Scientist: The target is a PIN domain-containing protein from Burkholderiaceae: MKALPTISKPVVLPDASVWFSAYAFGWGYRAFSIPAEVLREQLGAADTTRSQLALAFELGRKRISLSIEKCSSADAGERIALRTLDV

The starting binder is a nanobody: QLQLVESGGGLVQPGGSLRLSCEASGFTFSDDEMGWYRQAPGKQRELVAYILSGDRPIYADSVKGRFTISRDNAKNTVYLQMNSLRPEDTAIYYCAKLIRLPSGRWTFYWGKGTPVTVSS

This is the structural model for those sequences.
Amino acid sequence: MKALPTISKPVVLPDASVWFSAYAFGWGYRAFSIPAEVLREQLGAADTTRSQLALAFELGRKRISLSIEKCSSADAGERIALRTLDV
Amino acid sequence: QLQLVESGGGLVQPGGSLRLSCEASGFTFSDDEMGWYRQAPGKQRELVAYILSGDRPIYADSVKGRFTISRDNAKNTVYLQMNSLRPEDTAIYYCAKLIRLPSGRWTFYWGKGTPVTVSS
Repeated sequence: MKALPTISKPVVLPDASVWFSAYAFGWGYRAFSIPAEVLREQLGAADTTRSQLALAFELGRKRISLSIEKCSSADAGERIALRTLDV
Repeated sequence: QLQLVESGGGLVQPGGSLRLSCEASGFTFSDDEMGWYRQAPGKQRELVAYILSGDRPIYADSVKGRFTISRDNAKNTVYLQMNSLRPEDTAIYYCAKLIRLPSGRWTFYWGKGTPVTVSS
């Protein structure tokens, strides 16, 4: 039984996608991205500004943790794009 | 059945204060995440303030230092204390809760809204 991964601070990219990484013992380190449209549509960001995307990310940390817990491993450290947070 | 009932909206002058209340029922209140959104005419609904697990508040940059979110678990009520109000704070304020449906989808459950007008 694994603990839920610990999620890093978000990094908002110029294309408005949001990058983060996550770690849990036994699960390892994995890198992720969330497109701005997922943050707007599923986590309530009002627009694609850095402040709104970061705020939506903070609101969604629990949902994001649940979504990534079940992700399979990415090849060779590849960043995994989260096209939805629905499971 | 989940219910969110807002109150406390009204007309107030710039620089004034209002306290919004959201009474919640139909779920176990402690540790639940919920908060406030607002929608001004012609704009998208935006997050104002939200209480996360462990009573950790988050705020939109536009309201930090002026608005305070809090909860009273004995009354199943979340409050938004709005100080130093500005005309741009004029909006319908919605109590909101992110919920997970039995299907596994996540959605926001919204109250009916309480209007706030900041005008001379």

How does it sit on the target?

Colleague: These structures and binding effects are model predictions, so experiments might show something different. Numbering is sequential along each chain.

The binder's framework Leu47 and CDR2 residues Tyr50, Leu52 and Ile58 cover a target helix around Leu55 and Leu59. Binder Arg56 forms a salt bridge with target Glu58, near target Arg61, and framework Gln44 hydrogen-bonds to target Arg40. In CDR3, Phe108 rests against target Leu43 and Leu59, Trp106 against target Arg63 and Leu66, and Arg105 against target Asp86, while Arg100 lies near target Lys70. Each candidate is compared with the template, the best binder so far.

Scientist: Estimate whether asparagine in place of the binder's Arg56 improves, impairs or maintains binding.

Colleague: It likely impairs it greatly. The candidate has no reliable predicted placement. Asparagine is shorter and uncharged, so losing the salt bridge to target Glu58 probably outweighs any relief from repulsion by target Arg61.

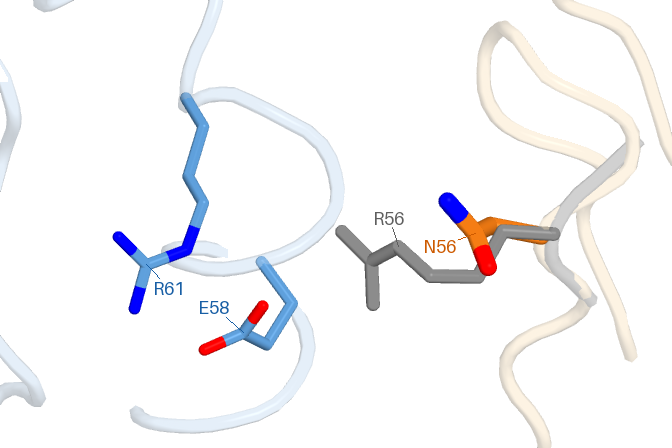
Asparagine in place of Arg56, laid onto the earlier pose near target Glu58 and Arg61, with the old side chain gray, the new orange and target residues blue. Each close-up shows one of several predicted models, with close polar atoms joined by dashes; a bond that most other predictions lack is treated as absent in the text.

Scientist: Is the candidate with tyrosine in place of Arg56 and glycine in place of Ser103 better, worse or the same as the template?

Colleague: Far worse in the prediction, with no dependable binding position. Ser103, in CDR3, has no stable target contact to lose. The changes aren't separated, but tyrosine also lacks the charge to pair with target Glu58.

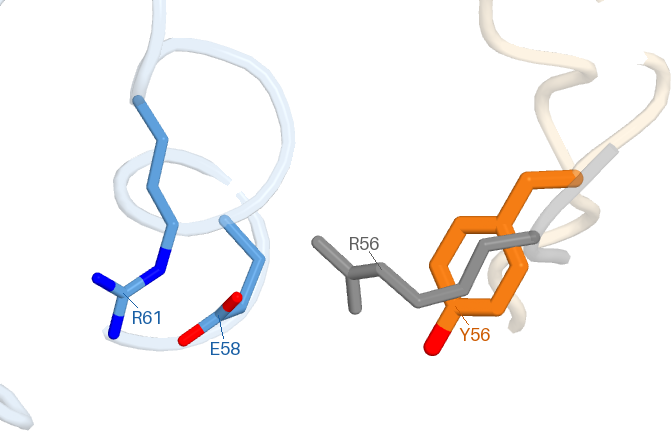
Tyrosine in place of Arg56, with target Glu58 and Arg61.

Scientist: Does arginine in place of Phe108 do anything to binding?

Colleague: Yes, it is predicted to weaken it sharply, leaving the placement uncertain. The ring lies against target Leu43 and Leu59, a nonpolar patch where burying a charge is probably costly.

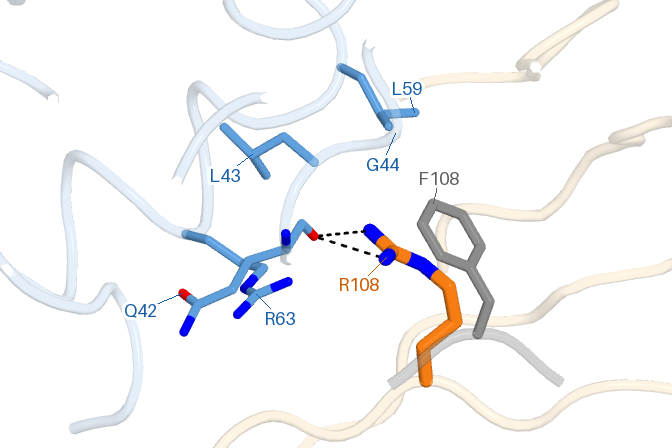
Arginine in place of Phe108, with target Gln42, Leu43, Gly44, Leu59 and Arg63.

Scientist: Do glutamate in place of Gly54 and aspartate in place of Ser103 weaken or strengthen the association?

Colleague: Neither, as predicted binding stays about the same. These CDR2 and CDR3 positions make no consistent target contact before or after, so the new charges apparently find no partner. The template stays.

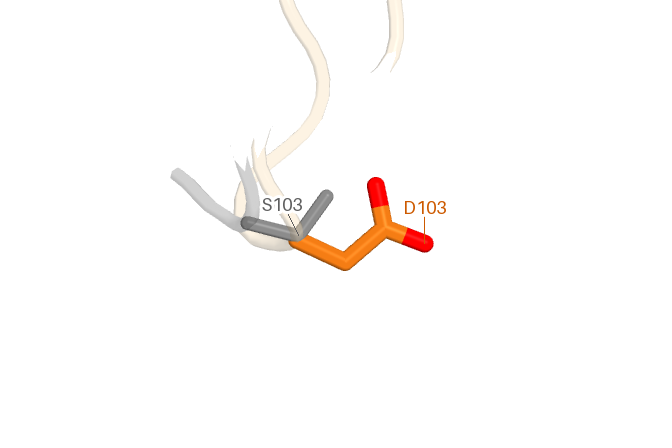
Aspartate in place of Ser103, with no target residue close enough to draw.

Scientist: Estimate what leucine in place of Arg100 and serine in place of Arg105 do to binding.

Colleague: They likely improve it, and both enter the template. Position 100 trades a positive charge near target Lys70 for packing against target Val87, and Ser105 hydrogen-bonds to target Asp86, where arginine only rests. Target Arg63 also gains a salt bridge with binder Glu33, plus packing and a backbone hydrogen bond with binder Leu98. Either change could be responsible.

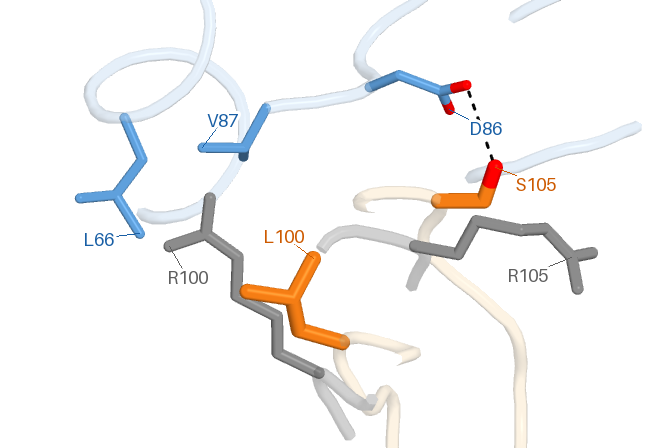
Leucine in place of Arg100 and serine in place of Arg105, with target Leu66, Asp86 and Val87.

Scientist: With tyrosine in place of Glu33 and arginine in place of Ser105, is binding better, worse or the same?

Colleague: It is computed to be far worse, and no trustworthy complex emerges. Tyrosine in CDR1 cannot keep glutamate's salt bridge to target Arg63, and the serine that hydrogen-bonds to target Asp86 is gone. Those losses or the added bulk might contribute.

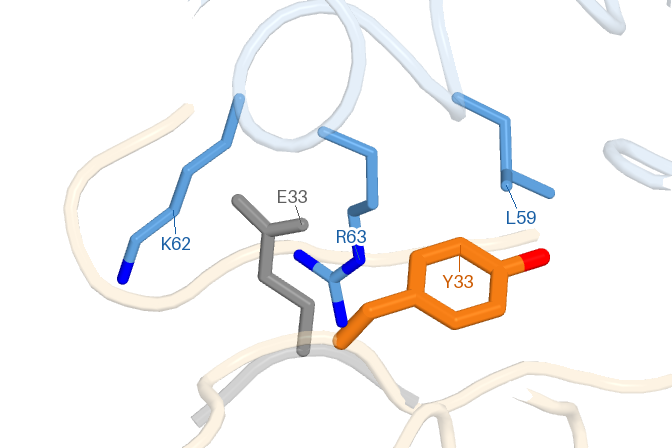
Tyrosine in place of Glu33, laid onto the earlier pose near target Leu59, Lys62 and Arg63.

Scientist: Does tyrosine in place of Leu98 affect binding at all?

Colleague: Yes, it strengthens predicted binding and is carried forward. At this CDR3 position, leucine touches only target Arg63. Tyrosine packs against target Leu43, Leu59 and Arg63, and hydrogen-bonds to that arginine and the backbone of target Gln42. A ring with a polar tip seems suited to this greasy patch with its polar rim.

Elsewhere, binder Asp61 gains a hydrogen bond to target Ser51 and binder Trp106 reaches target Lys62, while the salt bridge from binder Glu33 disappears, suggesting it is dispensable.

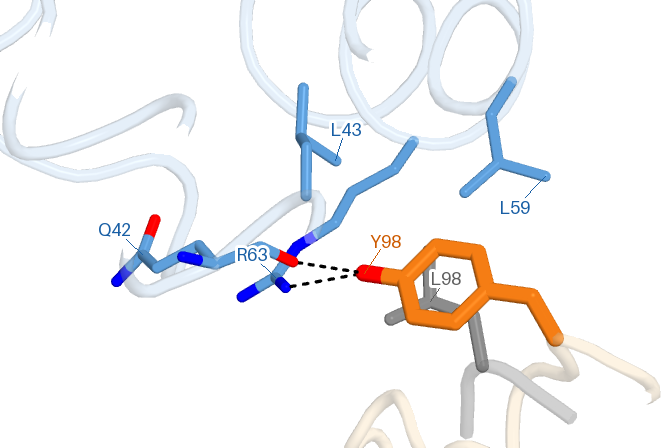
Tyrosine in place of Leu98, with target Gln42, Leu43, Leu59 and Arg63.

Scientist: Does tryptophan in place of Tyr50 weaken or strengthen the association?

Colleague: It greatly weakens the modelled association. Both rings touch target Leu59, so that contact doesn't explain it. Neighbouring binder residues gain contact with that leucine, but binder Asp61 and Trp106 lose target Ser51 and Lys62, respectively. Perhaps the larger ring shifts how the binder sits.

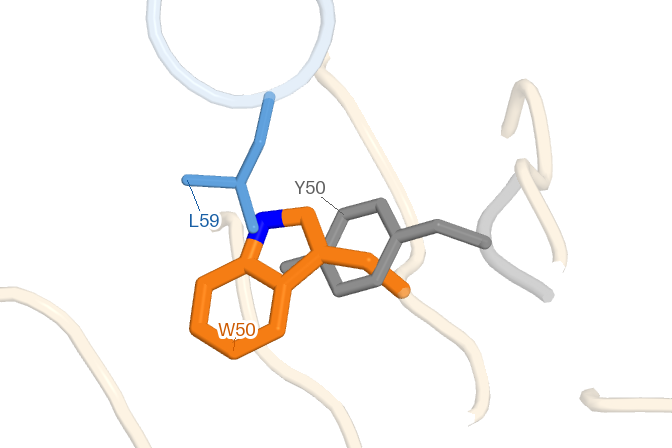
Tryptophan in place of Tyr50, with target Leu59.

Scientist: Estimate whether methionine in place of Ile58 improves, impairs or maintains binding.

Colleague: It likely impairs it severely, with no convincing placement. Isoleucine fits against target Leu55 and Glu58. Methionine is also hydrophobic, but longer and more flexible, so the compact, branched shape may matter.

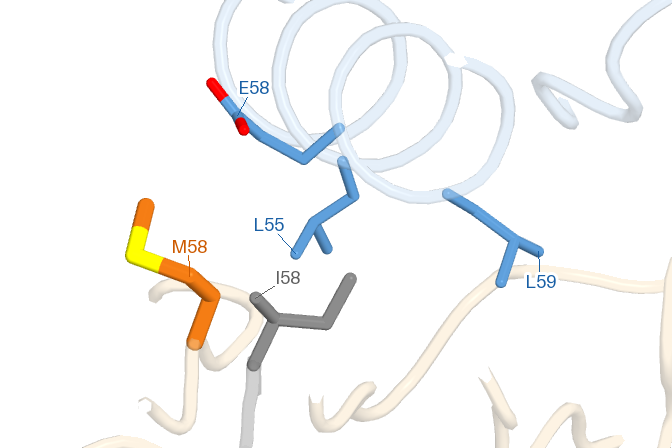
Methionine in place of Ile58, with target Leu55, Glu58 and Leu59.

Scientist: Is threonine in place of Phe108 better, worse or the same for binding?

Colleague: Far worse, by prediction. In this template the ring meets target Gly44 and Leu59, whereas threonine makes no lasting contact, presumably being too short. Binder Tyr98 also loses its hydrogen bond to target Gln42. New hydrogen bonds from CDR3 to target Asp86 and Val87 don't compensate.

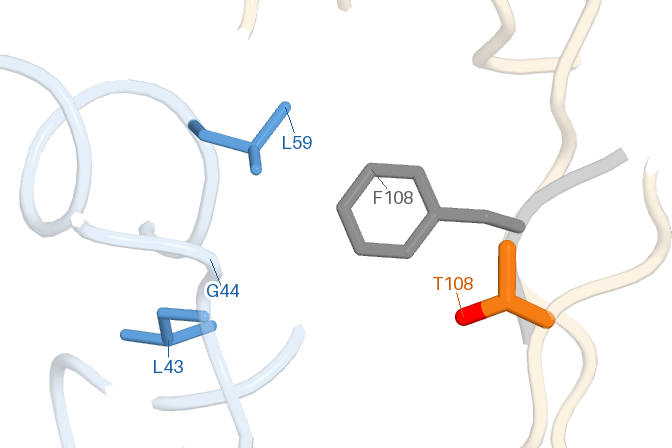
Threonine in place of Phe108, with target Leu43, Gly44 and Leu59.

Scientist: Do serine in place of Phe29 and arginine in place of Leu100 do anything to binding?

Colleague: Yes, they are expected to strengthen it, and both join the template. Leucine only grazes target Leu66, while arginine packs against it, plausibly using its long carbon stem. Position 29, in CDR1, has no regular target contact either way. Neither change is isolated, but arginine at 100 is evidently acceptable in this setting.

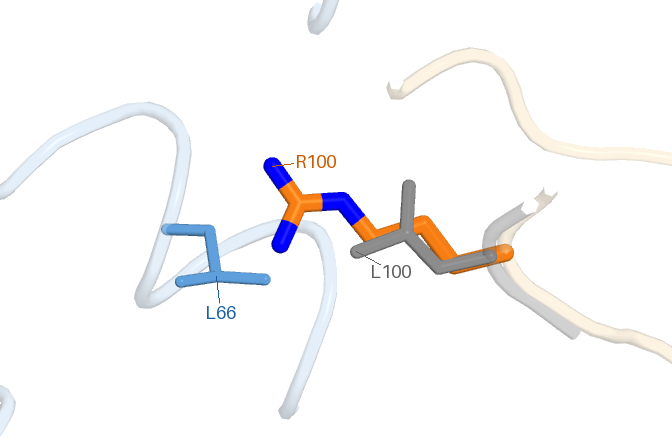
Arginine in place of Leu100, with target Leu66.

Scientist: Do glycine in place of Arg56 and phenylalanine in place of Tyr98 weaken or strengthen the association?

Colleague: They are predicted to weaken it greatly, and the binding position becomes unclear. Glycine cannot form the salt bridge to target Glu58, and phenylalanine lacks tyrosine's hydroxyl for hydrogen bonding to target Gln42 and Arg63. Both losses may count.

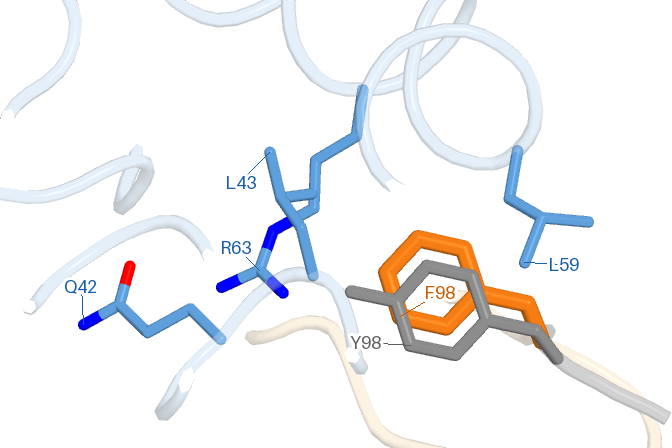
Phenylalanine in place of Tyr98, with target Gln42, Leu43, Leu59 and Arg63.

Scientist: Estimate the effect of tyrosine in place of Leu52 with glutamine in place of Trp106.

Colleague: They likely impair binding badly, leaving no reliable arrangement. Tryptophan spreads against target Lys62 and Arg63, which glutamine probably covers less well. Binder Leu52 only brushes target Glu58 and Leu59, but a ring there might crowd them, so the blame can't be assigned.

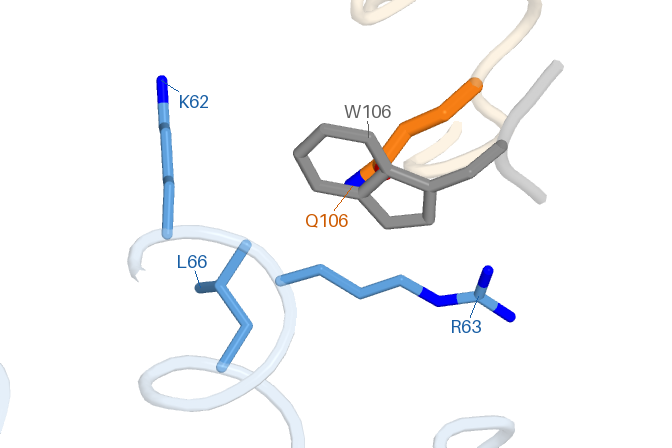
Glutamine in place of Trp106, laid onto the earlier pose near target Lys62, Arg63 and Leu66.

Scientist: Is the candidate with glycine in place of Asp55 and leucine in place of Tyr98 better, worse or the same as the template?

Colleague: Its computed binding is worse. Leucine keeps target Leu59 but loses target Gln42, Leu43 and Arg63, and extra packing on Leu59 from binder Tyr37, Leu47 and Ile58 doesn't make up the difference. Position 55, in CDR2, has no persistent contact either way, so losing tyrosine is the likelier cause.

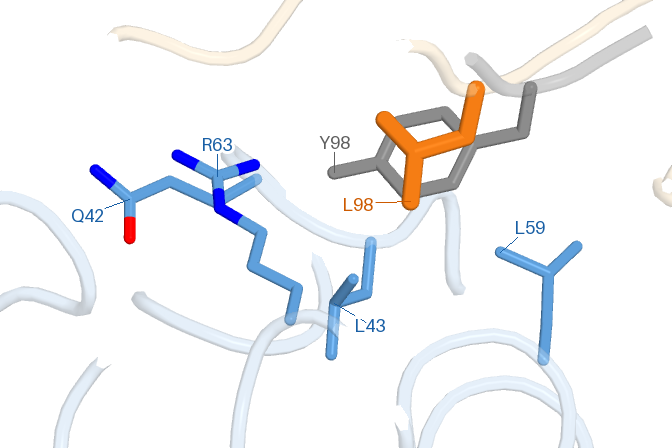
Leucine in place of Tyr98, with target Gln42, Leu43, Leu59 and Arg63.

Scientist: Does glycine in place of Phe108 affect binding at all?

Colleague: Yes, modelled binding is far weaker, with no settled placement. Removing the ring presumably leaves a gap against target Leu43, Gly44 and Leu59, and glycine may also loosen the loop.

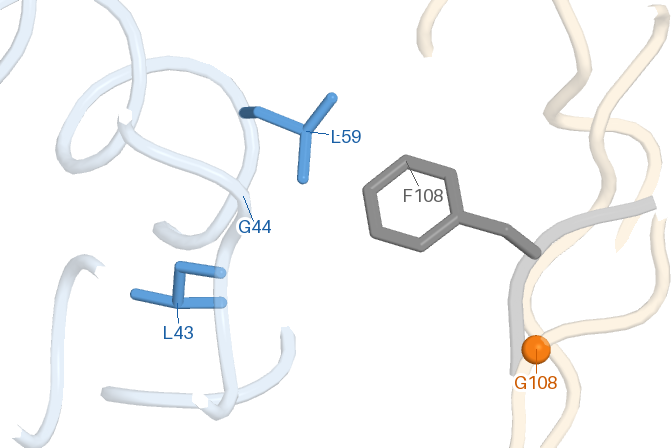
Glycine in place of Phe108, with target Leu43, Gly44 and Leu59.

Scientist: Does glutamate in place of Trp106 weaken or strengthen the association?

Colleague: It is expected to weaken it greatly, and the complex becomes uncertain. A negative charge might seem to suit target Lys62 and Arg63, but they also have long carbon stems, and their charges can interact with aromatic faces. Tryptophan's broad ring probably offers packing that glutamate cannot replace.

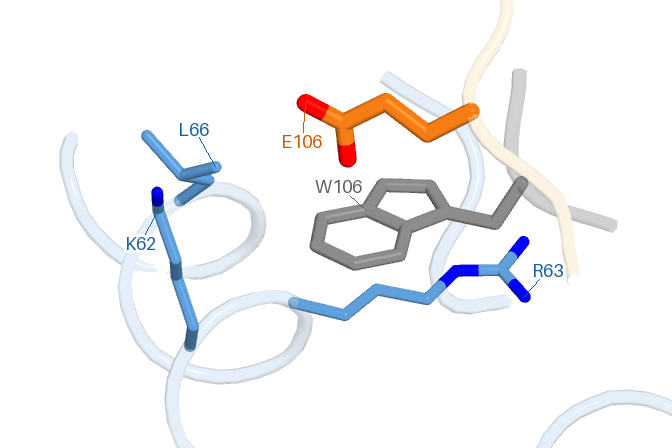
Glutamate in place of Trp106, with target Lys62, Arg63 and Leu66.

Scientist: Which design comes out best overall?

Colleague: The one with serine in place of Phe29, tyrosine in place of Leu98 and serine in place of Arg105, with position 100 back to its original arginine. It is predicted to bind far better than the start, with a confidently modelled interface.

Its sequence is: QLQLVESGGGLVQPGGSLRLSCEASGFTSSDDEMGWYRQAPGKQRELVAYILSGDRPIYADSVKGRFTISRDNAKNTVYLQMNSLRPEDTAIYYCAKYIRLPSGSWTFYWGKGTPVTVSS

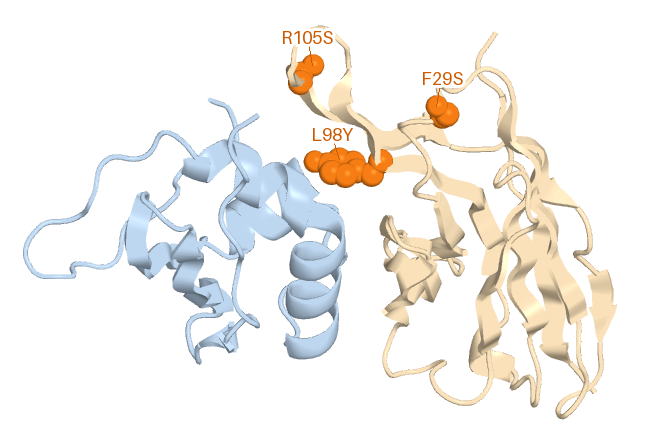
The whole final complex, with the target pale blue, the binder pale orange and side chains that differ from the start as orange spheres.

Scientist: What does this target want from a binder?

Colleague: The predictions favor close-fitting cover for target Leu43, Leu55 and Leu59. The binder supplies it through Leu47, Tyr50, branched Ile58, the ring of Phe108, and Tyr98, which also hydrogen-bonds to target Gln42 and Arg63. Around that core, they favor positive Arg56 opposite target Glu58 and aromatic Trp106 across target Lys62 and Arg63. Binder Ser29, Arg100 and Ser105 have support only from paired changes.

The things to avoid in the binder are small or charged residues at 108, loss of the charge at 56 and a polar substitute for the ring at 106. Even tryptophan at 50 and methionine at 58 are predicted to cost heavily, so shape appears to matter alongside hydrophobicity.